Sequence changes in a nanobody modelled against a CheW-like protein

The target was a CheW-like domain-containing protein from Sandaracinus amylolyticus, and the sequence used may represent one domain of it. The site comprised the N-terminus, several strands, a short helical stretch and adjoining loops, which together presented both hydrophobic and charged side chains.

Target sequence: MSRVVLLSHDGVRCALPASQVVRASGSGSDDERPVALFRREPDASVRDVRSLWVRTGAGERRVDCAEARFDWLSEERLFALPDLLRDAMALPHVVGVAEMDDVGLVWLVDLDLFSGSSAR

Starting nanobody sequence: QVQLVESGGGLVQAGGSLRLSCAASGFTSSDYDMYWYRQAPGKEREWVAAINWRDGDTRYADSVKGRFTISRDNAKNTVYLQMNSLKPEDTAVYYCNVKIYKSFIRKNNYWGQGTQVTVSA

Co-folded model of the target and the binder:
Amino acid sequence: MSRVVLLSHDGVRCALPASQVVRASGSGSDDERPVALFRREPDASVRDVRSLWVRTGAGERRVDCAEARFDWLSEERLFALPDLLRDAMALPHVVGVAEMDDVGLVWLVDLDLFSGSSAR
Amino acid sequence: QVQLVESGGGLVQAGGSLRLSCAASGFTSSDYDMYWYRQAPGKEREWVAAINWRDGDTRYADSVKGRFTISRDNAKNTVYLQMNSLKPEDTAVYYCNVKIYKSFIRKNNYWGQGTQVTVSA
Repeated sequence: MSRVVLLSHDGVRCALPASQVVRASGSGSDDERPVALFRREPDASVRDVRSLWVRTGAGERRVDCAEARFDWLSEERLFALPDLLRDAMALPHVVGVAEMDDVGLVWLVDLDLFSGSSAR
Repeated sequence: QVQLVESGGGLVQAGGSLRLSCAASGFTSSDYDMYWYRQAPGKEREWVAAINWRDGDTRYADSVKGRFTISRDNAKNTVYLQMNSLKPEDTAVYYCNVKIYKSFIRKNNYWGQGTQVTVSA
């Protein structure tokens, strides 16, 4: 079992290690640009109305999300991404997927691996 | 030199109660989740309970829900397992566990030596 924050970021369900979440705040609470965790076209129907402040390999950053809650992740239902796929995605912080009861598939994000070009 | 030391195991009749303790030492902080696992003879080690260091939230295996309670004293770096309404199938060696995460996939596991719990019919 691992303690995680389960969130929806830009329409994508993902989990962060809970140890990487510093604090939460409301949308628009900071002048620093939020990071984008995935390389996706914007979806105007997705409203990320919460902000999480997170510890990353590139320092403290803001991640906007629609939902966020603490949860427990079973390590037995975790599948690591192969290195070849991770390289092709160019998203080093996306490290796997998990199947969670009541939620389905969830992307696993390790922000210690975030390089953060937009969060300079 | 991390150490985890379990205590409080023993022999008890079905329906009885025991309280296990695990004292943690050698860690640089108390910022780690704590876990109980158990292993019956001839079976795989199975997870029993977890407690988060930050918000104190808990989770239990279905087989022990409503009977077992995990708790933690951060000042003493000690985790407890209160076991009520014990059944013969709870007979196992109980292990304290701490996980220190480097990533979702890579972690250091620390285990105690275990304490025997035997529940007689």

All structures and effects on binding described here were predicted by computation, and none was measured experimentally. Residues are numbered sequentially along each chain, without an antibody numbering scheme. Each mutant was made from and compared with the current lead, which at first was the starting nanobody.

The Y35L and A50M changes together were predicted to impair binding. In the current lead, Tyr35 of CDR1 lay against target Met1 and hydrogen bonded to its backbone, while Ala50 of CDR2 rested on target Trp72. Leucine cannot make that hydrogen bond, and methionine needs much more room than alanine. Either could have contributed, but the mutant could not be placed reliably on the target.

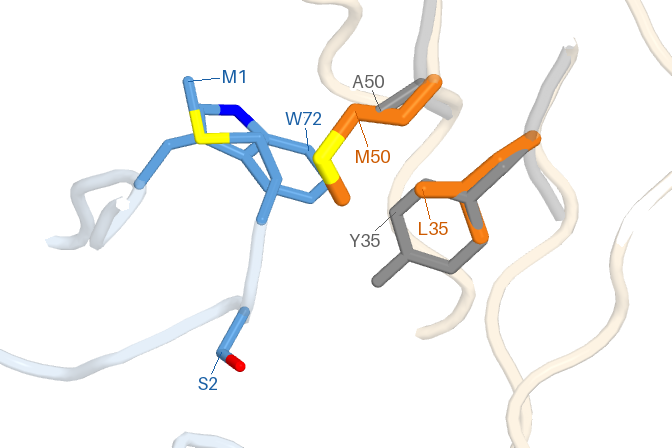
Y35L and A50M are laid onto the earlier pose near target Met1, Ser2 and Trp72, with old side chains in gray, new ones in orange and target residues in blue. Only one of the repeated predictions is pictured each time, with dashes for its possible hydrogen bonds; the text counts only contacts that most of the models share.

D57Y, in CDR2, was also predicted to impair binding. Binder Asp57 had packed against target Arg3, formed a salt bridge with it and hydrogen bonded to target Trp72. The mutant gave no dependable bound structure. A compact carboxylate probably suited this position because it could both pair with the arginine and accept a hydrogen bond, whereas tyrosine is bulky and neutral.

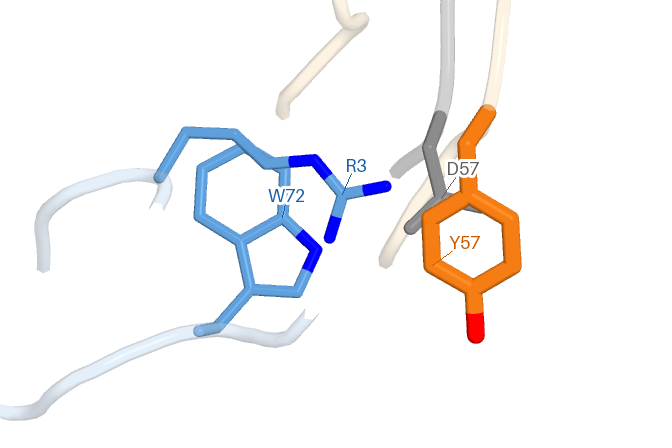
D57Y is shown with target Arg3 and Trp72.

R59V left predicted binding essentially unchanged, and the starting nanobody remained the current lead. Arg59 of CDR2 had contacted target Met1 and Trp72 and hydrogen bonded to the Trp72 backbone. Valine kept the packing without the hydrogen bond, which suggested that this bond was dispensable.

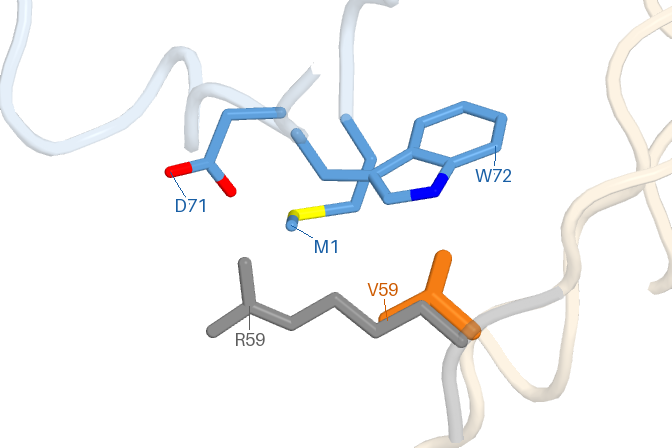
R59V is shown with target Met1, Asp71 and Trp72.

The CDR3 change I100R was predicted to improve binding and was carried forward. Neither isoleucine nor arginine made a persistent contact with the target. Elsewhere, binder Tyr101 gained packing against target Met1 and binder Ile105 against target Leu78, while binder Tyr35 lost its packing on Met1 and Tyr101 its hydrogen bond to target Ser2. The effect may have been indirect, through the shape of the loop, but the contacts did not establish a cause.

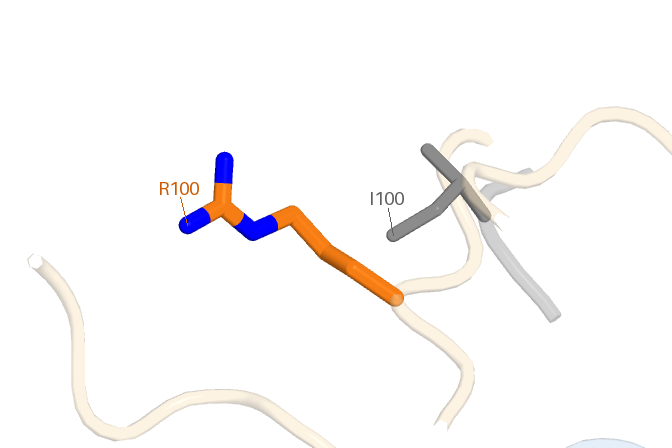
I100R is shown with no target residue close enough to be drawn.

Combining Y101W with K107R was predicted to impair binding severely. In CDR3 of the current lead, Tyr101 packed against target Met1 and Ser2, hydrogen bonded to the Met1 backbone and used its own backbone to bond to target Ser19. Binder Lys107 formed a salt bridge with target Glu75. Although the changes preserved aromatic character and positive charge, no reliable complex emerged, and the loss could not be assigned to either one.

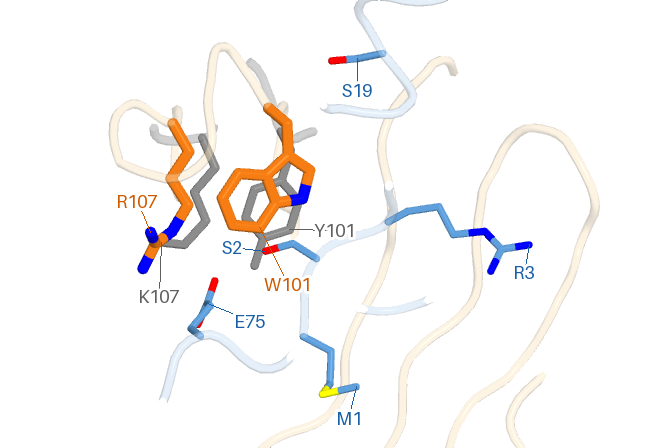
Y101W and K107R are shown with target Met1, Ser2, Arg3, Ser19 and Glu75.

D31N, in CDR1, was predicted to impair binding greatly. Binder Asp31 had no stable contact with the target, yet exchanging its carboxylate for a neutral amide left the binding mode unresolved. The contacts did not explain this result.

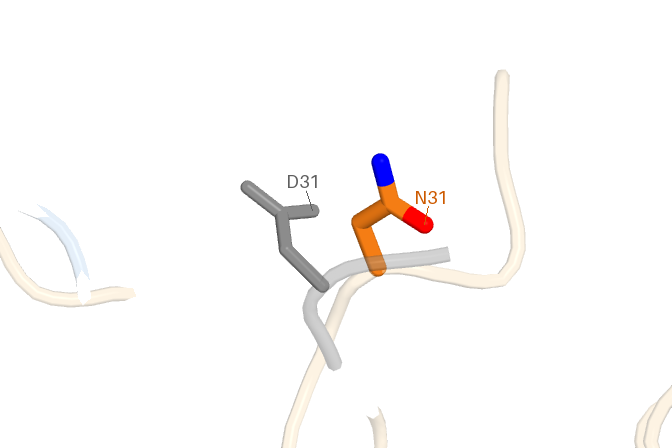
D31N is shown without target residues, none being near enough to draw.

The mutant carrying D33E, S103E and F104I was predicted to bind far more weakly. Binder Asp33 had rested against target Trp72, and binder Ser103 had grazed target Pro17, Gln20 and Asp110. Phe104 of CDR3 had occupied a largely hydrophobic patch that included target Val4, Leu16, Pro17, Leu73, Val95, Leu108 and Val109. Isoleucine may have filled this patch less well, and glutamate at position 103 may have been repelled by Asp110. With simultaneous changes and no trustworthy pose, both explanations remained tentative.

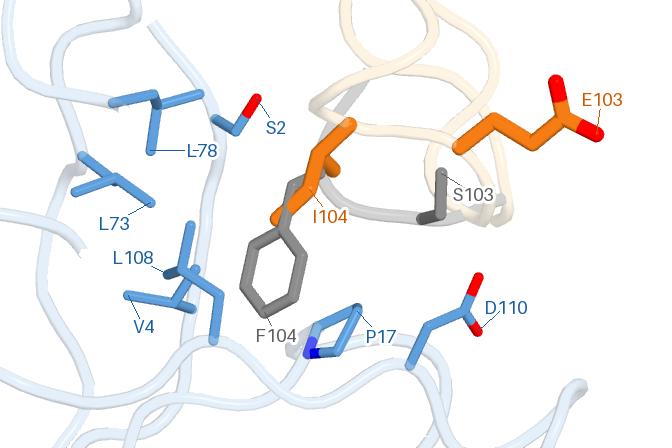
F104I and S103E are shown with target residues including Val4, Pro17, Leu73, Leu108 and Asp110.

Together, D33N, I105G and R106T were predicted to impair binding sharply. Besides the contact of binder Asp33 with target Trp72, the current lead had Ile105 against target Leu78 and Arg106 in salt bridges with target Asp110 and Asp112. The mutant had no well-defined position on the target. Glycine removes a hydrophobic side chain and can loosen a loop, which may have mattered, but its effect was not separated from those of the other changes.

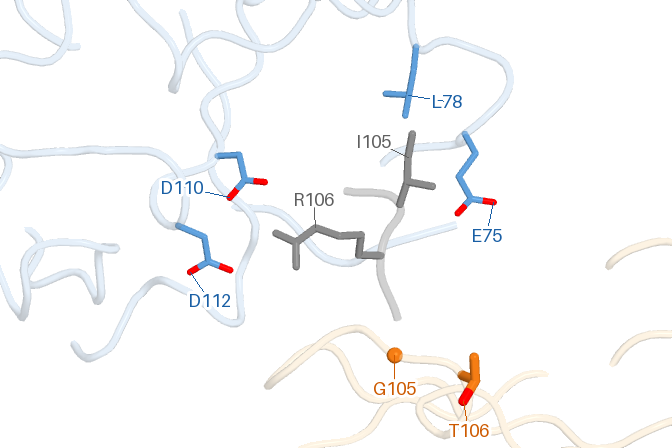
I105G and R106T are laid onto the earlier pose near target Glu75, Leu78, Asp110 and Asp112.

Y101P was predicted to impair binding. Proline kept the backbone hydrogen bond to target Ser19 and packed against that residue, but the tyrosine's contacts with target Met1 and Ser2 disappeared. The nanobody also shifted, with its Arg59 losing contact with target Met1 and its Phe104 with target Val95. A large side chain reaching the target's N-terminus therefore seemed to help hold the binder in place.

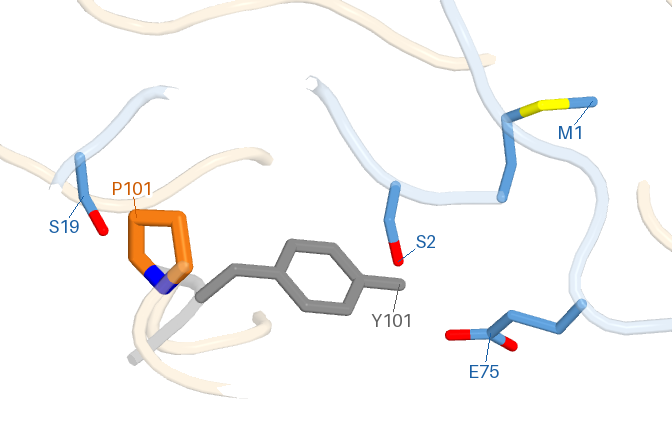
Y101P is shown with target Met1, Ser2, Ser19 and Glu75.

A large impairment of binding was predicted for S103F with K107N. Binder Ser103 had only brushed target Pro17, Gln20 and Asp110, and there may have been too little space there for a phenyl ring. Asparagine, being neutral, could not replace the salt bridge from binder Lys107 to target Glu75. Either change could have been responsible, and the bound structure was too uncertain to interpret.

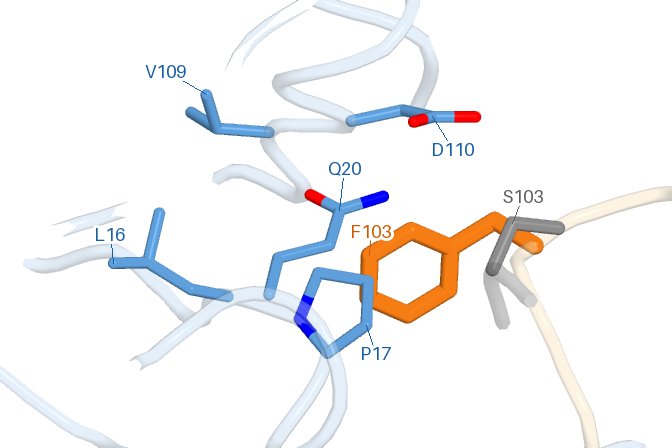
S103F is laid onto the earlier pose near target Leu16, Pro17, Gln20, Val109 and Asp110.

K102R and S103G were jointly predicted to improve binding, and both joined I100R in the current lead. The backbone of binder Lys102 had hydrogen bonded to target Gln20, whereas Arg102 made only a marginal contact with target Asp112. Gly103 kept the serine's light contacts. Binder Tyr101 gained packing against target Glu75 but lost its bond to target Ser19, and binder Arg59 and Phe104 lost packing on target Met1 and Ala15, respectively. These contacts did not readily account for the gain, although glycine may have eased the backbone conformation next to Phe104.

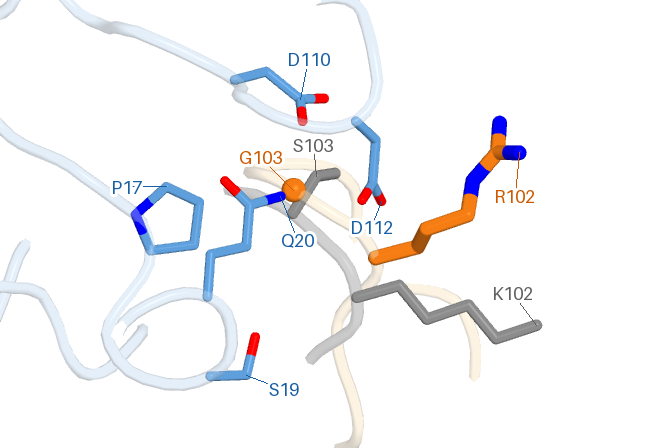
S103G and K102R are shown with target Pro17, Ser19, Gln20, Asp110 and Asp112.

In CDR2, D55I was predicted to impair binding. Binder Asp55 had formed a salt bridge with target Arg3, and isoleucine instead lay against target Phe70. The new hydrophobic contact apparently did not compensate for the lost charge pair.

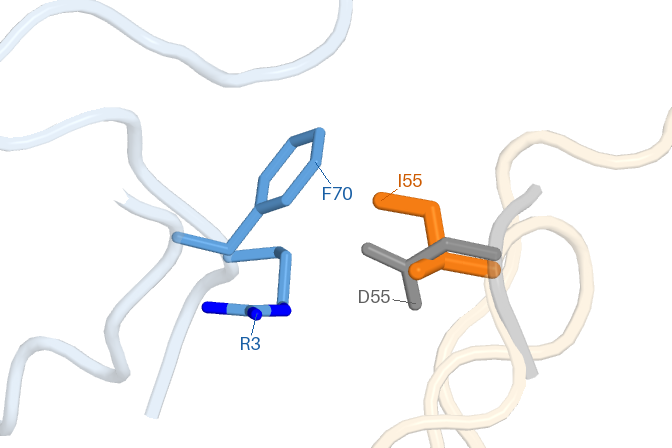
D55I is shown with target Arg3 and Phe70.

R106V was predicted to improve binding and was retained. In the current lead, binder Arg106 no longer showed its earlier salt bridges and only skimmed target Glu75, as did the valine that replaced it. The contacts thus offered no explanation. A smaller, β-branched residue may have steadied this version of CDR3, although the similarly shaped threonine had been part of a much poorer combination earlier.

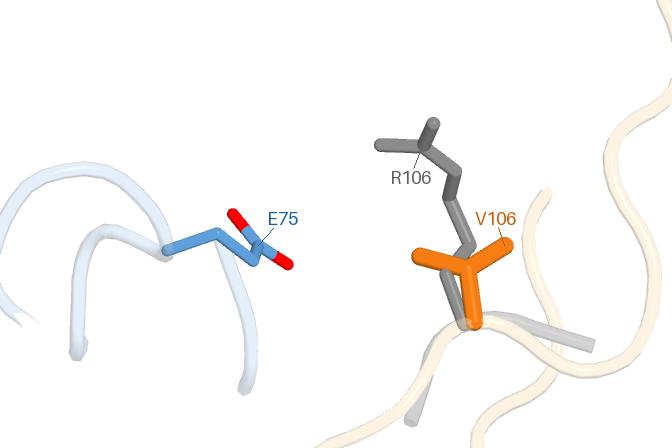
R106V is shown with target Glu75.

The combination of D55E, Y101L and R102T was predicted to impair binding strongly. Binder Glu55 preserved the salt bridge with target Arg3, and Thr102, like the arginine, scarcely reached target Asp112. Binder Leu101 still touched target Ser2 but lacked the tyrosine's packing and hydrogen bonds with target Met1 and Glu75. Binder Arg54 also lost hydrogen bonds to the backbone of target Ala18 and Val21, and Phe104 lost contact with target Val4, while binder Asp33 and Tyr35 gained some packing. The losses at position 101 were a plausible cause, consistent with Y101P, but were not isolated.

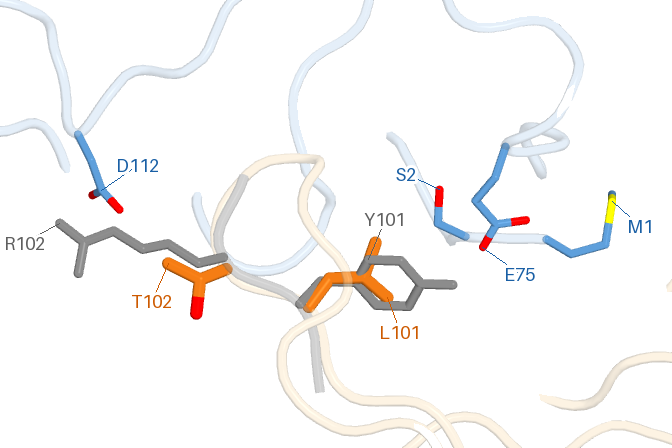
Y101L and R102T are shown with target Met1, Ser2, Glu75 and Asp112.

The combination of N52E, R59K and Y101W was predicted to improve binding, and this mutant became the current lead. Binder Glu52 kept the asparagine's packing against target Arg3 and Trp72 and added a salt bridge with Arg3. Binder Lys59 stayed against target Met1 and Trp72, and Trp101 against target Met1, Ser2 and Glu75, both without their predecessors' hydrogen bonds. Binder Tyr35 and Asp57 gained packing on Met1 and Trp72, respectively, while Phe104 lost contact with target Val4. The added charge pair may have helped, though no change was tested alone. Tryptophan's acceptance here suggested that its earlier poor result involved K107R or the different surrounding sequence.

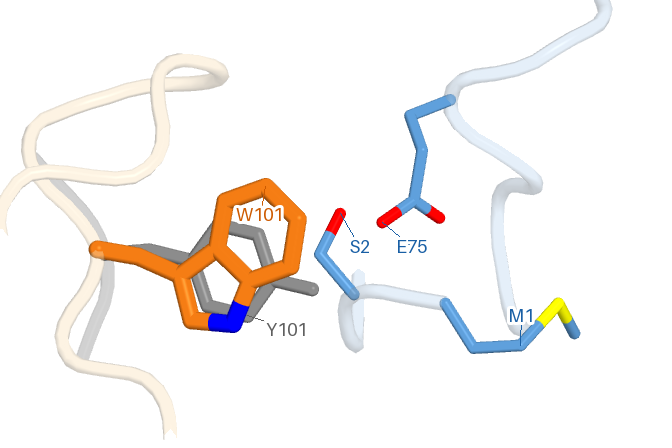
Y101W is shown with target Met1, Ser2 and Glu75.

Y35F, E52D and K59Q together were predicted to impair binding severely. Binder Phe35 packed against target Met1 and Trp72 but, lacking a hydroxyl, lost the hydrogen bond to the Met1 backbone. Binder Asp52 kept the salt bridge with target Arg3, and Gln59 touched Trp72 but no longer Met1. Binder Arg54 lost its bonds to target Ala18 and Val21, and binder Asp57 its packing on Trp72. A looser hold on the N-terminus and a disturbed CDR2 may both have contributed.

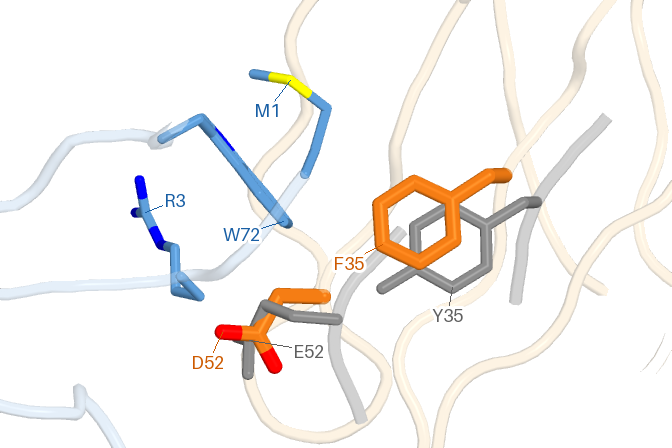
E52D and Y35F are shown with target Met1, Arg3 and Trp72.

The best design overall carried N52E, R59K, I100R, Y101W, K102R, S103G and R106V. It was predicted to bind far better than the starting nanobody, and its interface was modelled with confidence.

Final nanobody sequence: QVQLVESGGGLVQAGGSLRLSCAASGFTSSDYDMYWYRQAPGKEREWVAAIEWRDGDTKYADSVKGRFTISRDNAKNTVYLQMNSLKPEDTAVYYCNVKRWRGFIVKNNYWGQGTQVTVSA

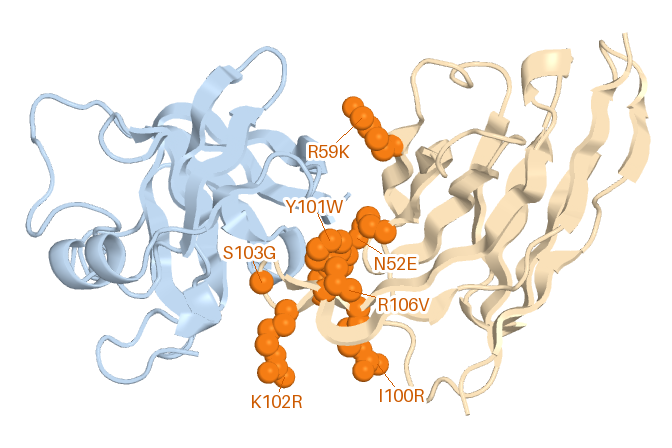
The final complex is shown with the target in pale blue, the binder in pale orange and side chains that differ from the start as orange spheres.

Overall, the predictions favored an acidic CDR2 around target Arg3, supplied by binder Glu52, Asp55 and Asp57, with Arg54 bonding to the backbone of target Ala18 and Val21. Around target Met1 and Trp72, they favored a binder with hydrogen-bonding Tyr35, framework Trp47, a small Ala50 and a large aromatic residue at position 101, while packing seemed to suffice at position 59. Binder Phe104 covered the hydrophobic patch, and the preferred loop around it had arginines at positions 100 and 102, glycine at 103 and valine at 106, all with little or no direct contact.

The predictions argued against hydrophobic or aromatic replacement of the binder's acids at positions 55 and 57, proline at 101 and asparagine at 31. On the weaker evidence of combined changes, they also disfavored removing the hydroxyl of binder Tyr35, placing leucine at 101 or a bulky or acidic residue at 103, and replacing Phe104, Ile105 or Lys107.